# Nanobody variants against a DUF4242 domain-containing protein

Target sequence: MSYFVVQRDLPGITPDQLTGAGLRAKTCAAEMSQEGQPLRWLRSYFLPEKEQTHCYFEGPNIEAVKELNQRAQIPFSSIFEVQELTPEVV

Starting nanobody: QLQLVESGGGLVQAGGSLRLSCTASGSISFMGWFRQGPGKEREFVAYIRWRGGSTYYADSVKGRFTISRDNAKNTLYLQMNSLKSEDTAVYYCAADEERGGIGRKVWGKGTRVTVSS

This is the structural model for those sequences.
């Protein structure tokens, strides 16, 4: 299991639209986990001045994260693997 | 244009059951139920991905409510069992259009559910 960041350009996005996308992501993550592809949406940051989100997932591989976003119909500009750094581990 | 028509609201005693319906006039990708209780903000109840049929529930209704769909009738259902007074709310159907992209959501006018204690 690895960590991934999904970056999205969402010009003009509203709070209601962000909430709706979140519900779709939760629904599809649960669906894929039941299919044997354990995916978890960990957190997201919305960057208001850039109108972007940085969304963090735990999953088996990048292909699973891409599939989740395709099923959920949530646009993205990039997905790449990341390593988590916390104050406790540094 | 996608339109949603809810039905099935009413008065029911605590512990009782009620089934809500929502018929859609167009293509759907995700559909679900929200509710707004007296003096409260609108809250999520349940969601379903139309093609796959997979569901997601708010913790407050898990095990008591069941969301389902009938593809042939383009209709969404919410079976509400073991109703409590705190379930009293206007229930809204909502849908994401299949071609709508992120965040395009259509709302019904709502159907009132009152649970008497």
């Amino acid at each position: 299991m690895s960590y991934f960041v999904v970056q999205r350009d969402l010009p003009g996005i509203t709070p209601d639209q962000l909430t709706g996308a979140g519900l779709r992501a939760k629904t599809c993550a649960a669906e894929m986990s039941q299919e044997g592809q354990p995916l978890r949406w960990l957190r997201s940051y919305f960057l208001p001045e850039k109108e972007q989100t940085h969304c963090y997932f735990e999953g088996p591989n990048i292909e699973a994260v891409k599939e989740l976003n395709q099923r959920a119909q949530i646009p993205f500009s990039s997905i790449f693997e990341v390593q988590e750094l916390t104050p406790e581990v540094v | 244009q996608l339109q949603l028509v809810e039905s099935g609201g009413g008065l029911v005693q605590a512990g009782g059951s009620l089934r809500l319906s929502c018929t859609a006039s167009g293509s759907i990708s995700f559909m679900g139920w929200f509710r707004q209780g007296p003096g409260k903000e609108r809250e999520f109840v349940a969601y379903i991905r139309w093609r796959g049929g997979s569901t997601y529930y708010a913790d407050s209704v898990k095990g008591r409510f069941t969301i389902s769909r009938d593809n042939a009738k383009n209709t969404l259902y919410l079976q509400m069992n073991s109703l409590k007074s705190e379930d009293t709310a206007v229930y809204y159907c909502a849908a994401d259009e299949e071609r709508g992209g992120i965040g395009r959501k259509v709302w019904g006018k709502g159907t009132r559910v009152t649970v008497s204690s």

The site on this DUF4242 domain-containing protein spans a helical stretch from Asp16 to Glu31, loop residues Leu10 and Ile13, and the segment from Arg71 to Pro75. Both chains are numbered sequentially, so nanobody positions follow no antibody scheme.

All structures and effects here are computed predictions, and no binding was measured. Each step makes one mutation in the working design, the best so far, which is initially the starting nanobody.

## Between target Glu31 and Arg71

Step 1. Does the R49D variant retain, exceed or fall short of the working design's binding?

Result: It is predicted to fall short. Binder Arg49 forms a salt bridge with target Glu31 and rests against target Arg71 despite their shared charge. Aspartate puts a negative charge beside Glu31, probably turning attraction into repulsion.

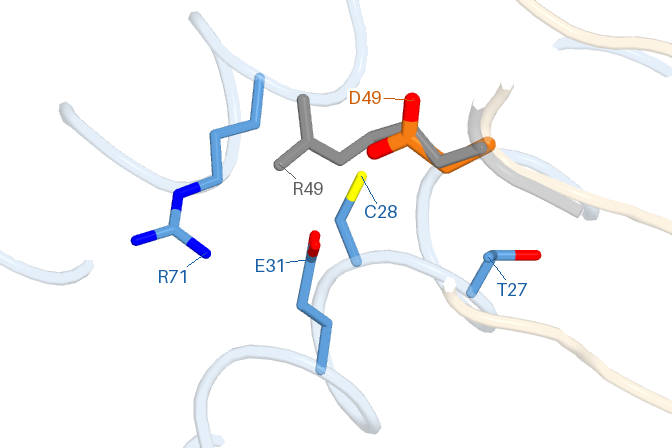
R49D, with the old side chain in gray, the new in orange, and target Thr27, Cys28, Glu31 and Arg71 in blue. Each close-up shows one of several predicted models, with close polar atoms joined by dashes; the text counts only contacts that most of the models share.

Step 2. Does the R49N variant outperform the working design?

Result: No, it underperforms in the prediction. Asparagine only grazes target Thr27, Cys28 and Glu31. Since it is neutral, losing arginine's charge and reach seems costly even without repulsion.

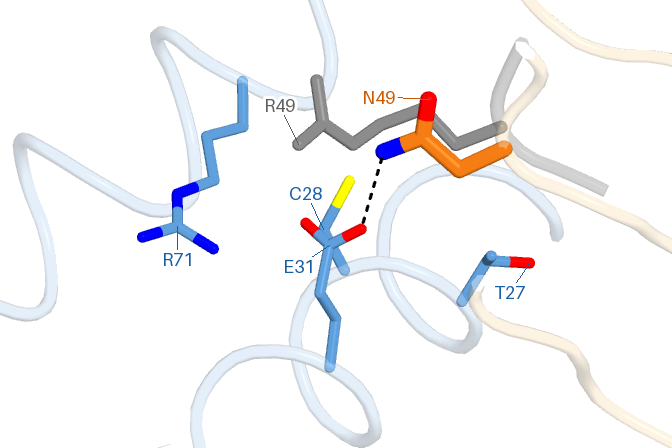
R49N near target Glu31 and Arg71.

## Over target Lys26 and Thr27

Step 3. Is Y56F a help, a hindrance or neither for binding?

Result: Neither, as modelled, so Tyr56 stays. Phenylalanine lies against target Lys26 and Thr27 just as tyrosine does, suggesting that the hydroxyl adds little.

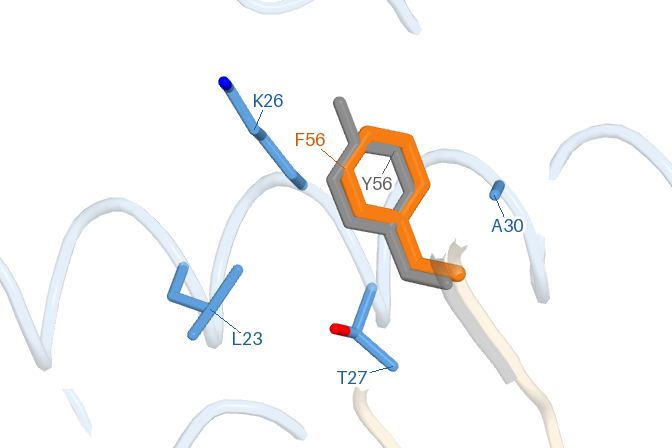
Y56F with target Leu23, Lys26, Thr27 and Ala30.

Step 4. Is the Y56E variant a stronger or weaker binder than the working design?

Result: Neither; it is predicted to be about on par and is not kept. Glutamate still reaches target Lys26 and Thr27, so an aromatic ring appears dispensable here.

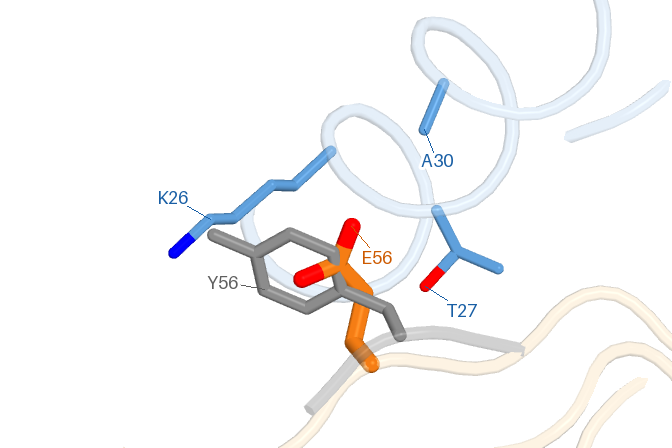
Y56E beside target Lys26, Thr27 and Ala30.

Step 5. Were the binder to carry Y56D, how would it fare?

Result: Likely worse than the working design, by prediction. Aspartate gains a salt bridge to target Lys26, but both it and binder Phe30 lose contact with target Thr27. The charge pair apparently cannot repay the packing lost with a shorter side chain.

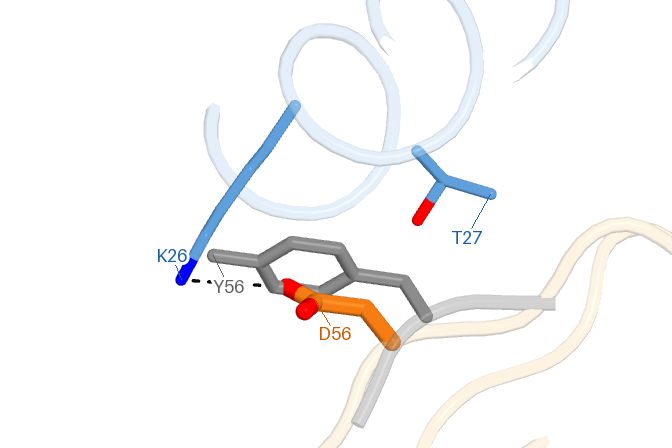
Y56D with target Lys26 and Thr27.

## The binder's long loop and the Glu31 end of the site

Step 6. Does the D96I variant match, exceed or fall short of the working design?

Result: Its computed binding falls short. Binder Asp96 makes a salt bridge with target Arg24, whereas isoleucine only brushes Arg24 and Gln73 on the target. It seems to surrender a charge pair for almost no hydrophobic contact.

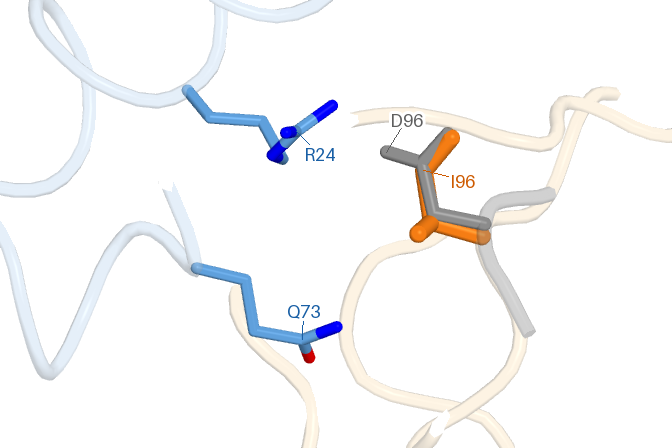
D96I near target Arg24 and Gln73.

Step 7. Does the G101H variant outperform the working design?

Result: No, they are predicted to perform alike, and Gly101 stays. Glycine skims target Arg24 and Gln73, while histidine skims target Gln17. Neighboring binder Ile102 trades target Leu10 and Ile13 for Ile74, with no evident net benefit.

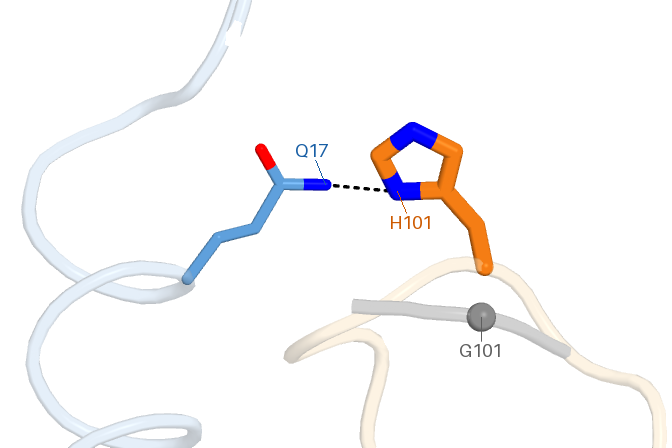
G101H beside target Gln17.

Step 8. What is the verdict on S54R: help, hindrance or neither?

Result: A predicted hindrance. Binder Ser54 touches target Glu31 and hydrogen-bonds to it. Arginine keeps the contact but makes neither that bond nor a salt bridge, and may be too bulky to sit well here.

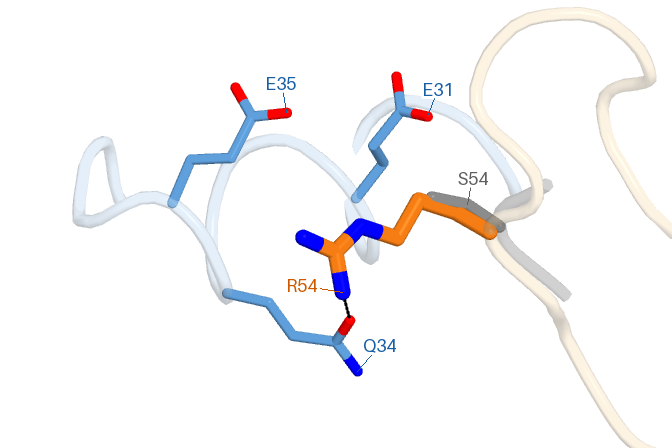
S54R with target Glu31, Gln34 and Glu35.

Step 9. Does R49Y make a stronger or weaker binder?

Result: Far weaker, as predicted. Tyrosine lacks the charge with which binder Arg49 pairs with target Glu31. The variant cannot be placed reliably on the target, so its contacts cannot explain the size of the drop.

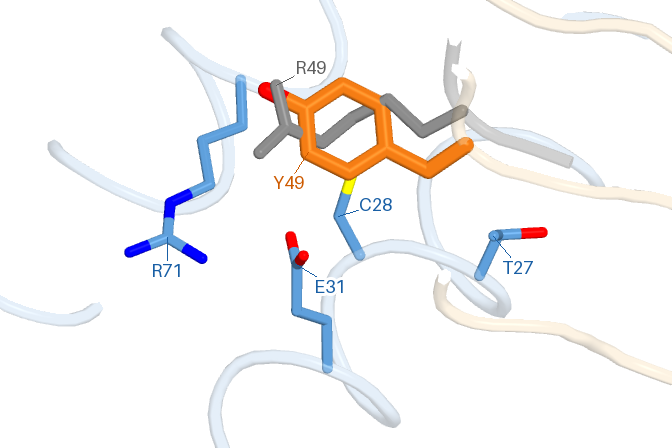
R49Y with target Thr27, Cys28, Glu31 and Arg71.

Step 10. How would a binder carrying I102V fare?

Result: It is expected to be on par with the working design, which keeps Ile102. Isoleucine nestles among target Leu10, Ile13, Ala21 and Pro75. The smaller valine meets target Ile13, Gln17 and Pro75, so this largely hydrophobic patch seems to accept either.

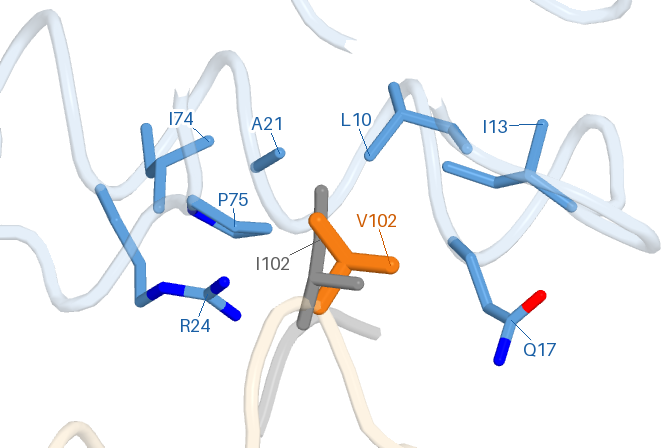
I102V among target Leu10, Ile13, Gln17, Ala21 and Pro75.

Step 11. Does the R49S variant retain, exceed or fall short of the working design's binding?

Result: It falls short in the model. Serine makes only glancing contact with target Thr27 and Glu31. Like the other replacements for binder Arg49, it cannot supply the salt bridge, a plausible common cause.

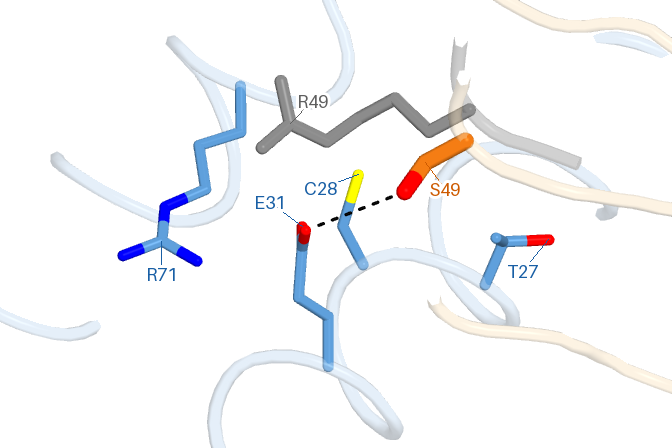
R49S near target Thr27, Glu31 and Arg71.

Step 12. Does the R99S variant outperform the working design?

Result: No, their predicted binding is alike, and Arg99 stays. Arginine has no consistent partner on the target and serine hardly reaches target Gln73, so little seems to be at stake.

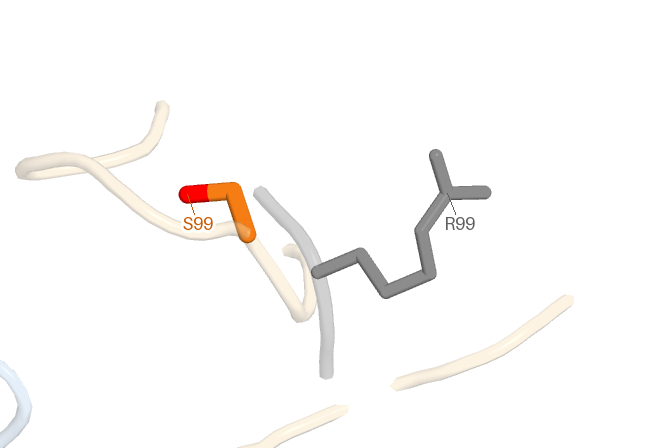
R99S, with no target residue near enough to draw.

Step 13. Does E98L help binding, hinder it or do neither?

Result: It is predicted to help, and joins the working design. Binder Glu98 has a backbone hydrogen bond to target Gln73; leucine instead lies against that residue, while binder Asp96 gains packing with target Arg24. That Asp96 contact also appears in variants that do not improve, so leucine's nonpolar contact is the likelier explanation.

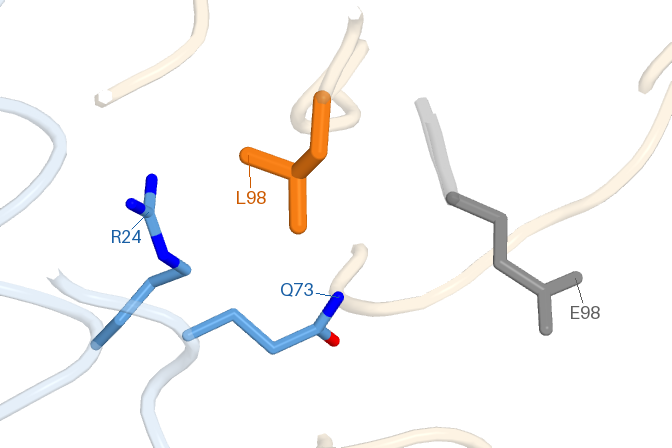
E98L near target Arg24 and Gln73, with the old binder overlaid on the new pose.

## Along the target helix

Step 14. Is the G52T variant stronger or weaker than the working design, which now carries Leu98?

Result: Stronger, by prediction, and the mutation is carried forward. Binder Gly52 makes no lasting contact, but threonine rests against target Glu31 and hydrogen-bonds to it. A short side chain with a hydroxyl seems well suited to this carboxylate.

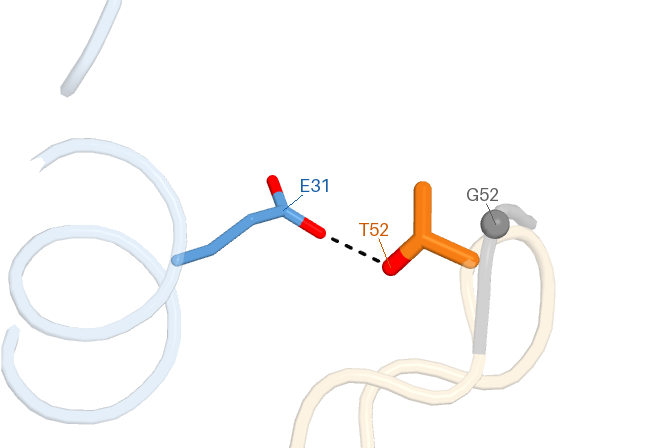
G52T beside target Glu31.

Step 15. Were the binder to carry F30W, how would it fare?

Result: It is expected to fare worse. Tryptophan keeps phenylalanine's contacts with target Arg24, Thr27, Cys28 and Ala72 and adds a hydrogen bond to target Gln73. However, binder Leu98 loses contact with Arg24, so the larger ring may disturb neighboring packing.

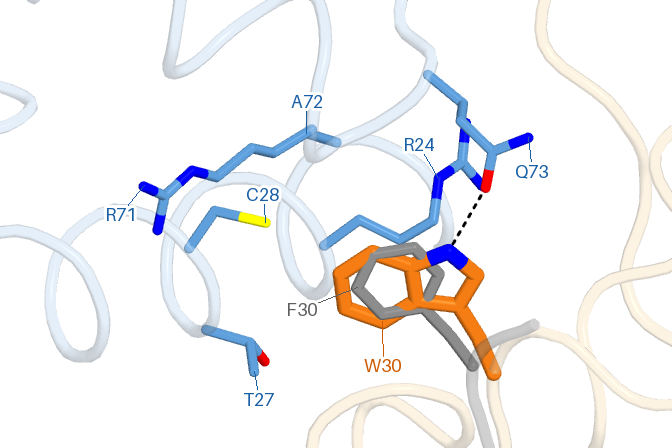
F30W among target Arg24, Thr27, Cys28, Ala72 and Gln73.

Step 16. With binder Leu98 and Thr52 in place, does S54R match, exceed or fall short of the working design?

Result: Its predicted binding again falls short. Arginine now touches target Ala30, Glu31 and Gln34, and hydrogen-bonds to Gln34 instead of Glu31. The added contacts do not explain the decline; accommodating a long, flexible side chain may cost more than they return.

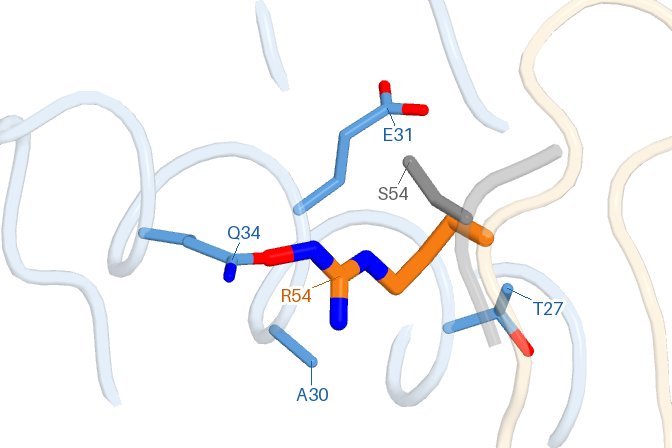
S54R with target Thr27, Ala30, Glu31 and Gln34.

Step 17. Does the S54A variant outperform the working design?

Result: No, they perform alike in the model, and Ser54 stays. Alanine still touches target Glu31 but loses the hydrogen bond. Taken with the arginine results, this suggests that small size matters more here than the hydroxyl.

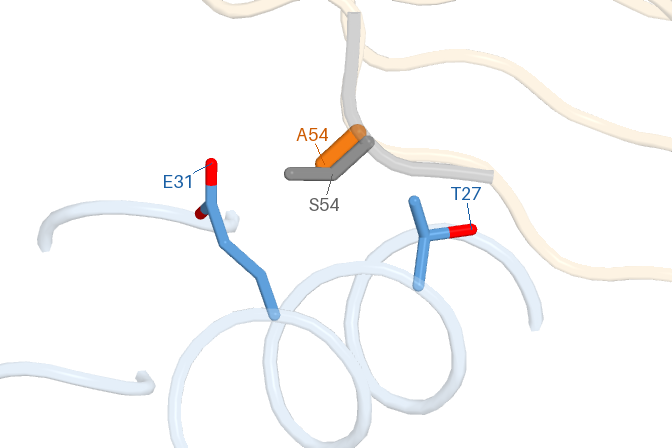
S54A near target Thr27 and Glu31.

Step 18. Is K105L a help, a hindrance or neither?

Result: A predicted help, and it enters the working design. Binder Lys105 only brushes target Gly20 and Leu23, whereas leucine settles onto target Thr19 and Gly20. Binder Phe34 also gains contact with Thr19, and binder Ile102 with target Pro75. Glycine leaves a helix surface open, and a branched nonpolar side chain probably covers it better than lysine.

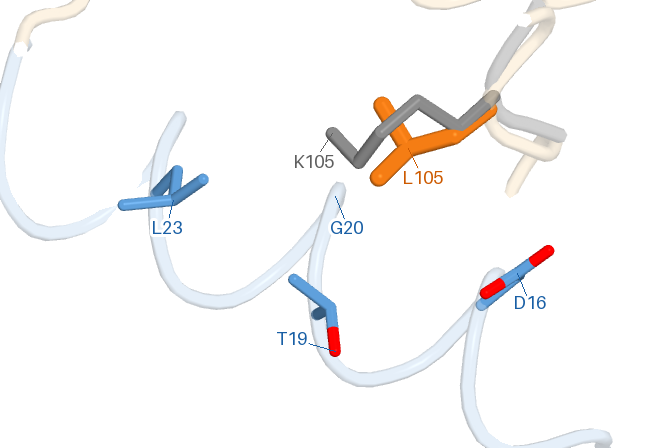
K105L with target Asp16, Thr19, Gly20 and Leu23.

Step 19. Is the F30D variant a stronger or weaker binder than the working design?

Result: Far weaker, as computed. Binder Phe30 sits against target Arg24, Cys28 and Ala72, but aspartate finds no stable partner, even with Arg24 nearby. Binder Arg49 also parts from target Arg71, and binder Leu98 from target Gln73, suggesting that the ring anchors this side of the interface.

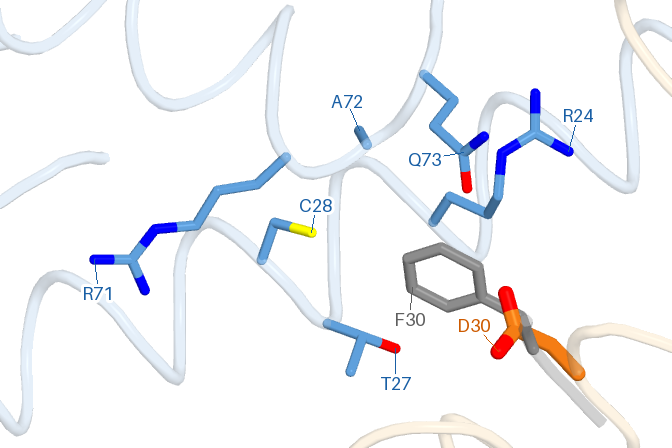
F30D among target Arg24, Cys28, Arg71, Ala72 and Gln73.

## The whole interface

The best design of the series carries G52T, E98L and K105L. Its modelled interface is confident, and it is predicted to bind far better than the start.

Its sequence: QLQLVESGGGLVQAGGSLRLSCTASGSISFMGWFRQGPGKEREFVAYIRWRTGSTYYADSVKGRFTISRDNAKNTLYLQMNSLKSEDTAVYYCAADELRGGIGRLVWGKGTRVTVSS

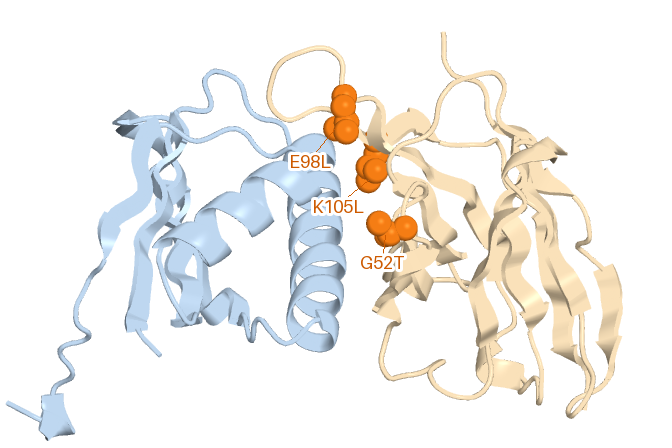
The final complex, with the target in pale blue, the binder in pale orange and side chains that differ from the start as orange spheres.

What does this target want from a binder? The predictions favor phenylalanine at binder position 30, against target Arg24, Cys28 and Ala72, together with salt bridges from binder Arg49 to target Glu31 and from binder Asp96 to target Arg24. Near Glu31, they favor threonine at binder position 52 and a small residue at 54.

They also favor nonpolar cover: binder Leu98 on target Arg24 and Gln73, binder Leu105 on target Thr19 and Gly20, and isoleucine or valine at binder position 102 by target Ile13 and Pro75. Binder position 56 seems to need enough reach for target Lys26 and Thr27, while positions 99 and 101 tolerate the changes tried.

The predictions argue against replacing binder Arg49 or Asp96, against aspartate at position 30 or 56, and against extra bulk such as tryptophan at 30 or arginine at 54, even when it brings a new hydrogen bond.